Researcher: The target is a PadR family transcriptional regulator from Micrococcaceae: MPPVFAHGALRLYLLALLEDGAKHGYDLIKALSDRFNGTYSPSAGTIYPRLAKLEEEGLVSTQVDGRRTSYSLTDAGRRELESRREELSGVENDISASVRRLADTLREDIGSNMRSLREELASTTRQARAEAAHHGYVKPGTSASQARATALSQAAEQLITGFRSELLMLVRLRKAHGELTESELESLRTILDRARAEAKELFRN

The starting design is a 71-residue minibinder: DDEAFIEWYKEFDELLAENWERLRELKELIKAGKASDRQYAQYERLKARFDYLSRRHDIAAFIFMIFAANR

Modelled complex:
Amino acid sequence: MPPVFAHGALRLYLLALLEDGAKHGYDLIKALSDRFNGTYSPSAGTIYPRLAKLEEEGLVSTQVDGRRTSYSLTDAGRRELESRREELSGVENDISASVRRLADTLREDIGSNMRSLREELASTTRQARAEAAHHGYVKPGTSASQARATALSQAAEQLITGFRSELLMLVRLRKAHGELTESELESLRTILDRARAEAKELFRN
Amino acid sequence: DDEAFIEWYKEFDELLAENWERLRELKELIKAGKASDRQYAQYERLKARFDYLSRRHDIAAFIFMIFAANR
């Protein structure tokens, strides 16, 4: 089960759906929905970025057919799928208390982030309507440059927070499938030490 | 509960798609030279959030596939 999380189960499913021949993006979305009896109908916003990444990695190729894009497995994509086929089969049939605990952990970890996103998207709609109606009151005292600098600082803090949360999630996922080993801890320490050193160099005058 | 997670996942997927659509709109304004400073700032925030949430969506999709396959 650990290798699935390194490459994502959804990307393996996309490769498997292409095993029988080329498909358009819509056909892939429909095939995923049919695989799960209509309980999952993935959005274009989540599927197409993954297809683009698979193409970038050389696992999928594309061919434009009029207004639609056709996706095909490459030889490398077929080999990747074959090397991980047992893992993919296990994903469909694995049900355990560990997976349920993981589900609860995931919902807890991102619940506030989802709520904040909902509020930002709703606020954007209101601001766009207000700006269209009132034709741009410019507030004195805050420069455009200063507002952009604040946004970049906030984005940097969010990247760091996300990195911390993602690493904690990986450790929790590893523990759900067994005990963390001394070797794994040592490797994690090395990764973090390297990131720390590079960040210090980045911010040196 | 499996059914609660399945319904939560659908909400997460829809929200992530909405984030993606807003990013596309903002990117077009930026390309056209028509983005305000607020819109530039929103683009950066939503982009960082999309990157963060997309990685979690991979894990959520894995769990969803297990729960849906066992219905």
């Amino acid at each position: 089960m650990p290798p699935v999380f390194a490459h994502g189960a959804l990307r393996l499913y996309l490769l498997a759906l292409l095993e029988d021949g080329a498909k358009h993006g819509y056909d892939l979305i429909k095939a995923l929905s049919d695989r799960f009896n209509g309980t999952y109908s993935p959005s274009a916003g989540t599927i197409y970025p993954r297809l683009a990444k698979l193409e970038e990695e050389g696992l999928v190729s594309t061919q434009v057919d009029g207004r639609r894009t056709s996706y095909s497995l490459t030889d490398a994509g077929r080999r990747e799928l074959e090397s991980r086929r047992e893992e993919l089969s296990g994903v469909e049939n694995d049900i355990s208390a560990s997976v349920r605990r993981l589900a609860d952990t995931l919902r807890e970890d991102i619940g506030s982030n989802m709520r904040s996103l909902r509020e930002e998207l709703a606020s954007t709609t209101r601001q766009a309507r207000a700006e269209a109606a009132h034709h741009g009151y410019v507030k004195p005292g805050t420069s455009a440059s200063q507002a952009r600098a604040t946004a970049l600082s906030q984005a940097a803090e969010q990247l760091i927070t996300g990195f911390r949360s993602e690493l904690l999630m990986l450790v929790r996922l590893r523990k759900a499938h067994g005990e963390l080993t001394e070797s794994e801890l040592e490797s994690l320490r090395t990764i973090l030490d390297r990131a720390r050193a590079e960040a210090k160099e980045l911010f040196r005058n | 509960d499996d059914e609660a997670f399945i319904e939560w996942y659908k909400e997460f997927d829809e929200l992530l798609a909405e984030n993606w659509e807003r990013l596309r709109e903002l990117k077009e304004l930026i390309k056209a030279g028509k983005a305000s400073d607020r819109q530039y700032a929103q683009y950066e925030r939503l982009k960082a959030r999309f990157d963060y949430l997309s990685r979690r969506h991979d894990i959520a999709a894995f769990i969803f596939m297990i729960f849906a396959a066992n219905r």

Where does it sit?

Modeller: Its two helices cover a hydrophobic stretch of the target, including L106, I110 and M114, and a more polar patch around target T46 and R50. All structures and binding effects here are computed, not measured.

Researcher: What comes of changing the binder's Y to F at position 9, A to L at 17 and I to E at 59?

Modeller: Predicted binding is unchanged, so the start remains the incumbent. Binder F9 loses the hydrogen bond to target Y40, and E59 loses target L173, while L17 gains packing on target S43 and A44.

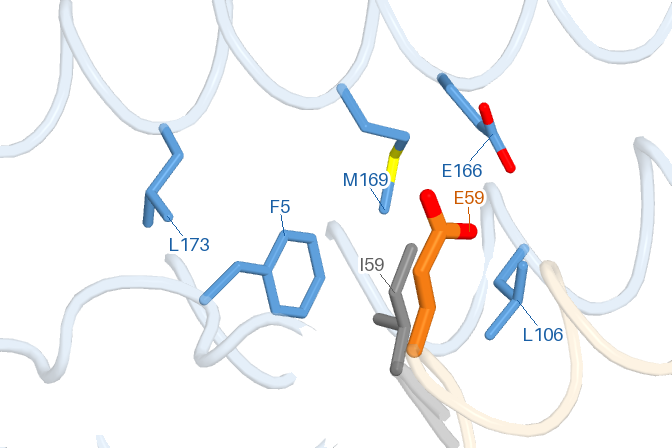
I to E at position 59, old side chain gray and new orange, with target residues including L106 and L173 in blue. These views use one predicted model apiece and draw its polar contacts as dashes; only those that persist from model to model count as bonds in the text.

Researcher: And F to Y at position 12, N to W at 19 and A to F at 41?

Modeller: Computed binding goes down, and the mutant is dropped. Position 19 trades target L117 for E120 and L121. Binder F41 gains packing, but nearby D37 leaves target A144, so the added bulk may displace neighbours.

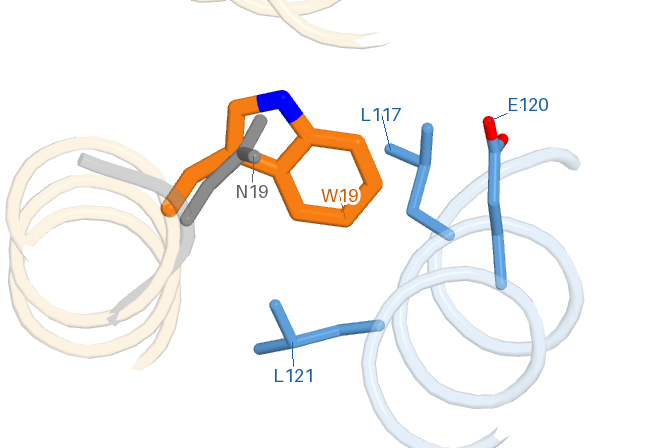
N to W at position 19, with target L117, E120 and L121.

Researcher: What about E to I at position 44, F to Y at 62 and N to H at 70?

Modeller: The modelled interface improves, making this the incumbent. Binder I44 packs against target A151 and L152, nonpolar partners that plausibly suit it better than glutamate. Positions 62 and 70 lose steady contact in this model, and no mutation can be credited alone.

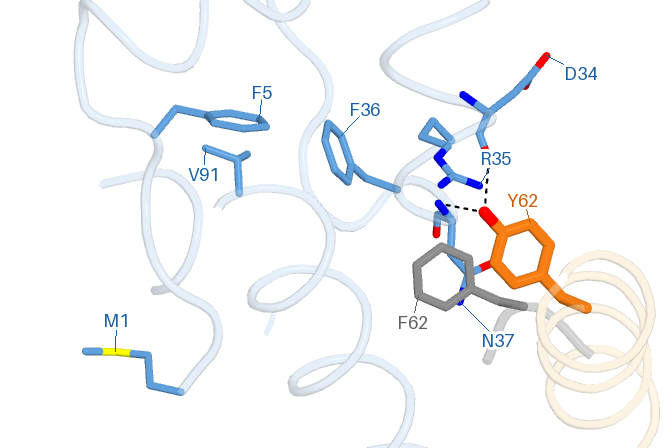
F to Y at position 62, with target M1, F5, F36 and V91.

Researcher: Y to R at position 40 and Q to N at 42?

Modeller: Predicted affinity holds level, and the incumbent stays. Binder position 40 lets go of target R148, while position 42 shifts its hydrogen bond from target T124 to Q127.

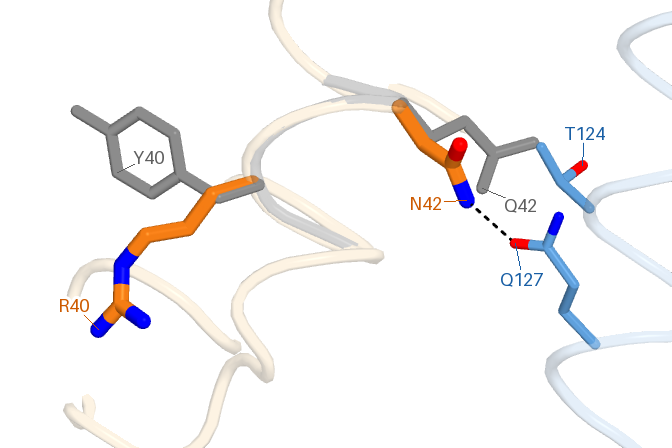
Q to N at position 42 and Y to R at 40, with target T124 and Q127.

Researcher: D to L at position 1, R to E at 49 and L to Y at 53?

Modeller: Predicted binding is reduced, so these are discarded. Position 49 loses its hydrogen bonds to target N113 and brings negative charge near target E120. Repulsion is plausible, though the bulkier binder Y53 could contribute.

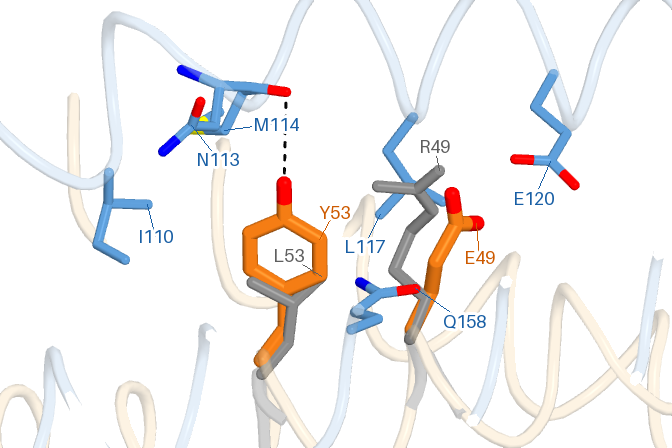
L to Y at position 53 and R to E at 49, with target I110, N113 and E120.

Researcher: How about Q to E at position 42, I to A at 66 and H to N at 70?

Modeller: Computed binding is unchanged, as is the incumbent. Binder E42 still bonds to target T124. Position 66 gives up target V99, perhaps offset by position 70 engaging target E92 and I95.

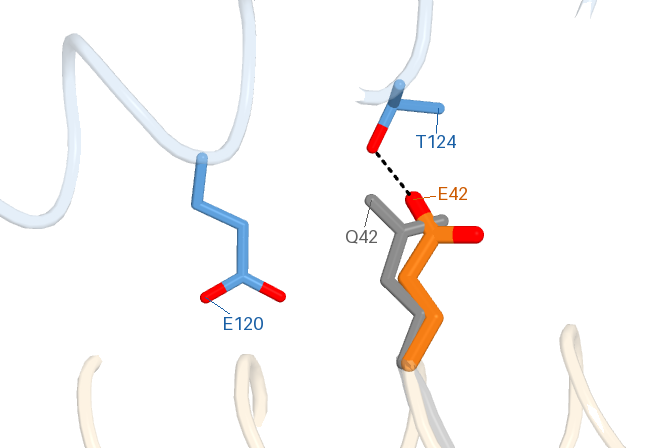
Q to E at position 42, with target E120 and T124.

Researcher: A to D at position 4, Q to R at 42 and I to L at 59?

Modeller: The modelled interface is no better or worse, so none is kept. Leucine preserves the packing against target L102, L106 and M169, arginine bonds to target Q127, and position 4 stays peripheral.

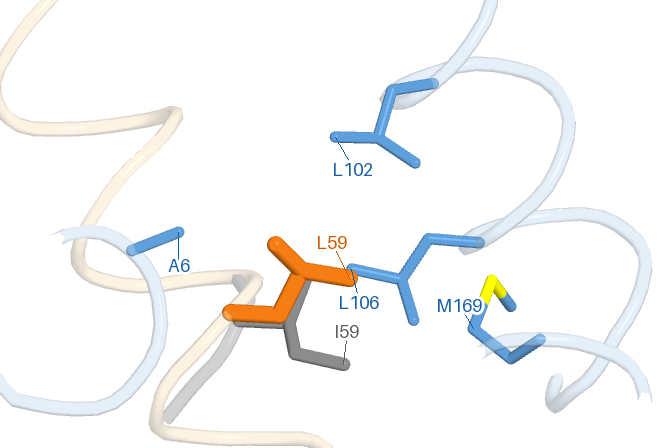
I to L at position 59, with target L102, L106 and M169.

Researcher: A to N at position 17, Y to F at 52 and M to I at 65?

Modeller: Predicted affinity rises, and all three carry forward. Binder N17 now bonds to the backbone of target G45, and I65 settles against target Y13, F36 and V91. Binder F52, lacking the hydroxyl, meets target I110. Any of these could help.

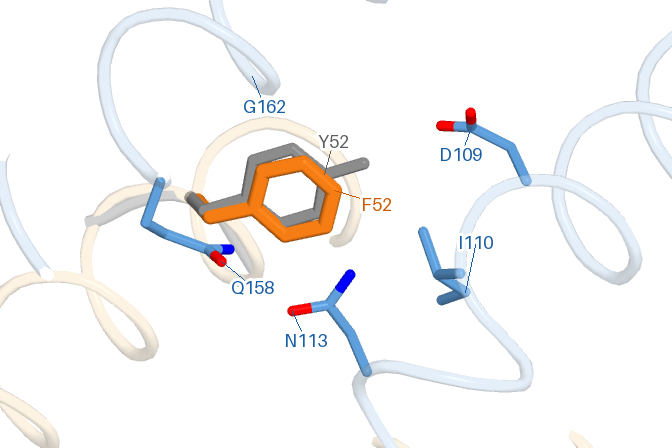
Y to F at position 52, with target I110, N113 and G162.

Researcher: And A to K at position 48, F to V at 50 and D to A at 58?

Modeller: Computed binding goes down sharply, and the mutant is rejected. It cannot be placed reliably, so only the old contacts offer clues. Binder A48 lay against target A155 and Q158, F50 covered target P49, and D58 paired with target R50. Crowding, lost packing or the missing salt bridge might be responsible.

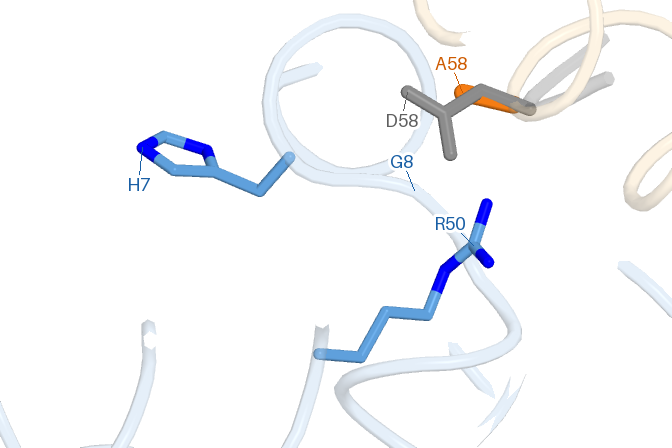
D to A at position 58, with target H7, G8 and R50.

Researcher: R to N at position 22, L to T at 53 and R to L at 71?

Modeller: The modelled interface deteriorates, and the incumbent stands. Position 53 leaves target I110 for M114, and position 22 moves from target T124 to T125. Binder L15 and L16 also lose packing, suggesting the first helix slips.

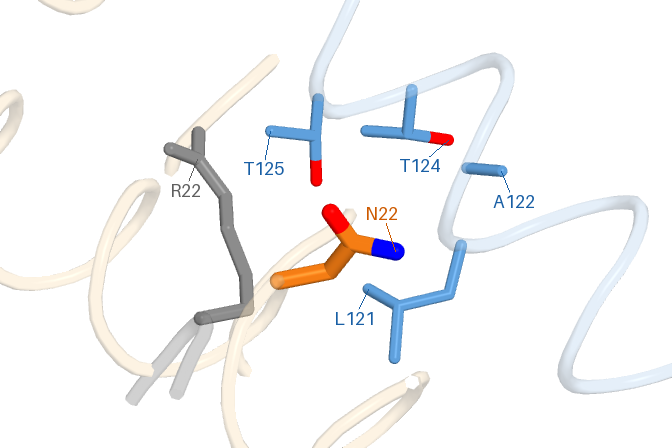
R to N at position 22, with target L121, T124 and T125.

Researcher: S to D at position 54 and H to F at 57?

Modeller: Predicted binding is improved, giving a new incumbent. Serine only grazed target R50, whereas aspartate forms salt bridges with target R50 and K53. Binder F57 replaces a hydrogen bond to that arginine with packing. Together, an acid and a ring appear to suit this basic patch.

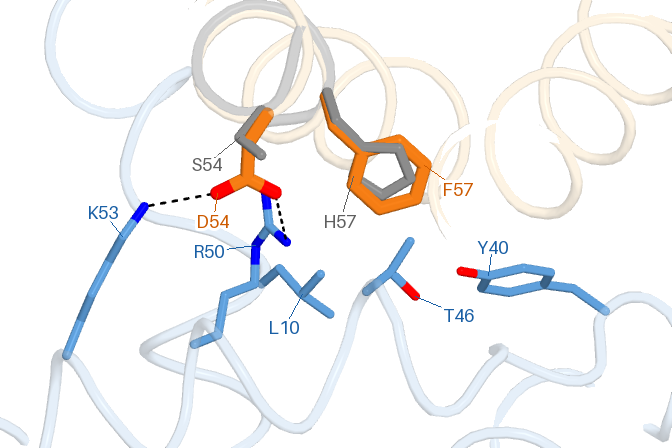
H to F at position 57 and S to D at 54, with target T46, R50 and K53.

Researcher: What about R to Q at position 49 and I to K at 66?

Modeller: Predicted affinity is about the same, so neither is adopted. Position 49 loses hydrogen bonds to target N113 and Q158, while lysine trades some packing for bonds to the backbone of target G90, V91 and D94.

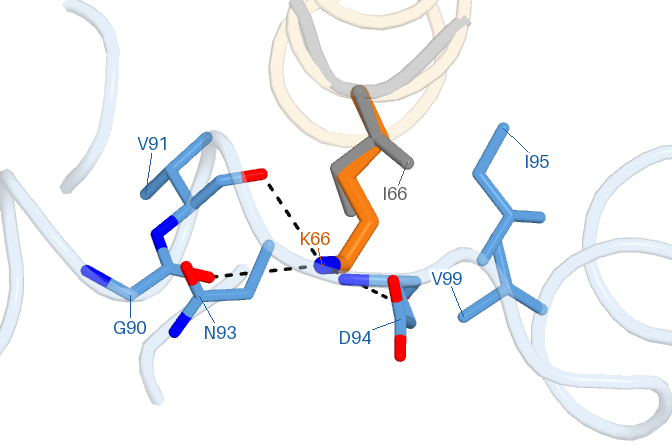
I to K at position 66, with target G90, V91, D94 and V99.

Researcher: D to H at position 13 and E to M at 18?

Modeller: Predicted affinity falls, and the incumbent stays. Histidine keeps hydrogen bonds to target S43 and T46 but not Y40, and binder K10 loses its hold nearby. That may outweigh methionine's new packing on target L121.

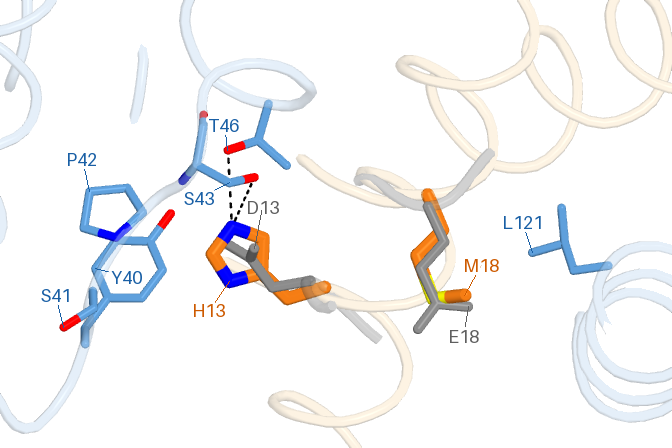
D to H at position 13 and E to M at 18, with target Y40, S43, T46 and L121.

Researcher: Q to E at position 39 and R to Q at 49?

Modeller: Computed binding holds steady, leaving the incumbent in place. Position 39 has no lasting contact either way. Binder Q49 retains only target L117, so arginine's hydrogen bonds seem dispensable.

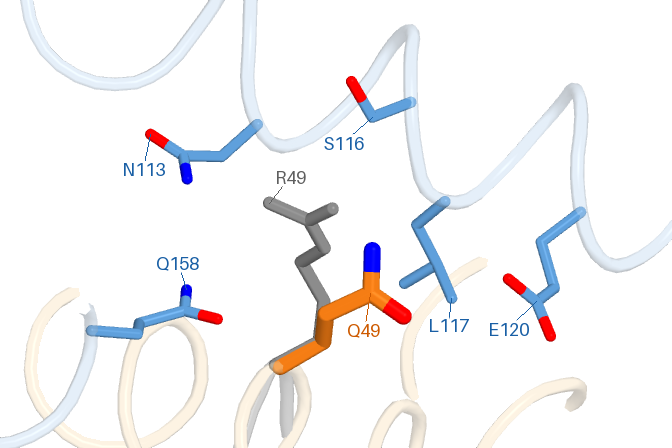
R to Q at position 49, with target N113, L117 and Q158.

Researcher: E to R at position 18, Q to E at 42 and R to M at 56?

Modeller: Predicted binding is unchanged, and nothing carries forward. Methionine gives up polar bonds, including a salt bridge to target D109, but packs against target I110, E166 and M169. Binder R18 reaches target L121.

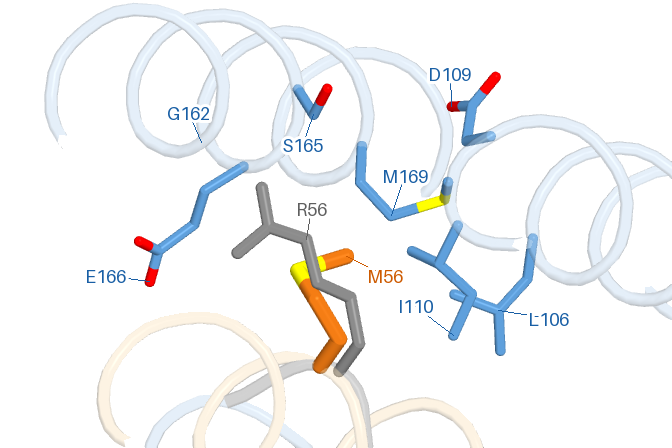
R to M at position 56, with target D109, I110 and M169.

Researcher: And just Q to E at position 42 and R to M at 56?

Modeller: Again computed binding is level and the incumbent remains. Binder E42 bonds to target T124 but not E120. Methionine's packing, here including target L106, may compensate for arginine's lost bonds.

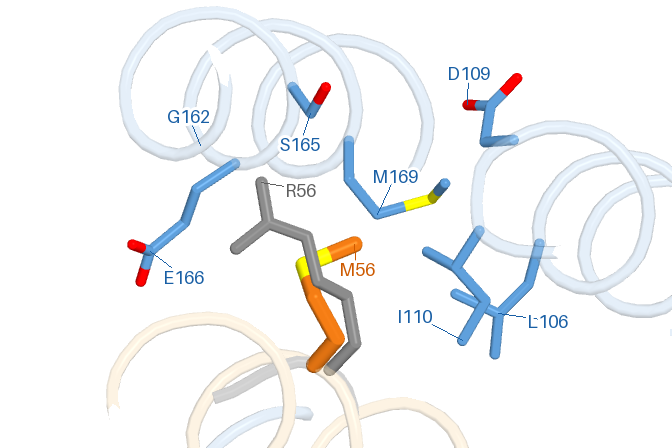
R to M at position 56, with target L106, I110, E166 and M169.

Researcher: D to S at position 1, I to K at 66 and A to E at 68?

Modeller: Predicted affinity neither rises nor falls, so the mutant is set aside. Position 1 stays free, and binder E68 meets target F36. Lysine bonds to the backbone of target V91, while neighbouring binder F67 loses packing.

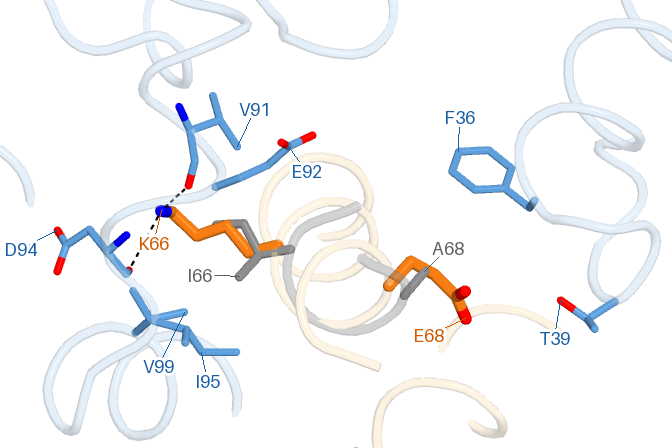
I to K at position 66 and A to E at 68, with target F36, V91 and V99.

Researcher: Which design comes out best?

Modeller: The one carrying N17, I44, F52, D54, F57, Y62, I65 and H70: DDEAFIEWYKEFDELLNENWERLRELKELIKAGKASDRQYAQYIRLKARFDFLDRRFDIAAYIFIIFAAHR

Its predicted binding is greatly improved over the start, with a confidently modelled interface. Here binder Y62 does make contact, packing on target F5 and V91 and bonding to target D94.

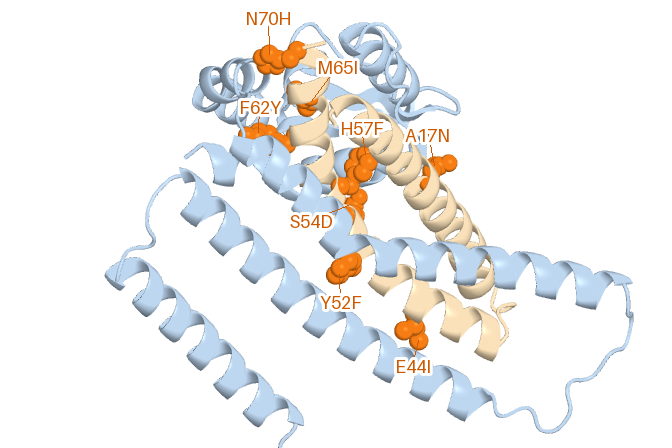
The final complex, target pale blue and binder pale orange, with mutated side chains as orange spheres.

Researcher: What does this target want from a binder?

Modeller: The predictions favor hydrophobic side chains at binder positions 8, 12, 52 and 53 around target I110, at 44 against target A151 and L152, and at 65 against target Y13 and F36. They favor acids at binder 54 and 58 with phenylalanine at 57 around target R50, and short hydrogen-bonding residues at binder 13 and 17 along target Y40 to T46. Binder positions 42, 56, 59 and 66 look tolerant.

The predicted liabilities all come from combined mutations, so individual blame is uncertain. On the binder, avoid an acid at 49, tyrosine or threonine at 53, histidine at 13 and large rings at 19 and 41. Above all, avoid putting lysine at 48 while shrinking F50 and removing the charge of D58.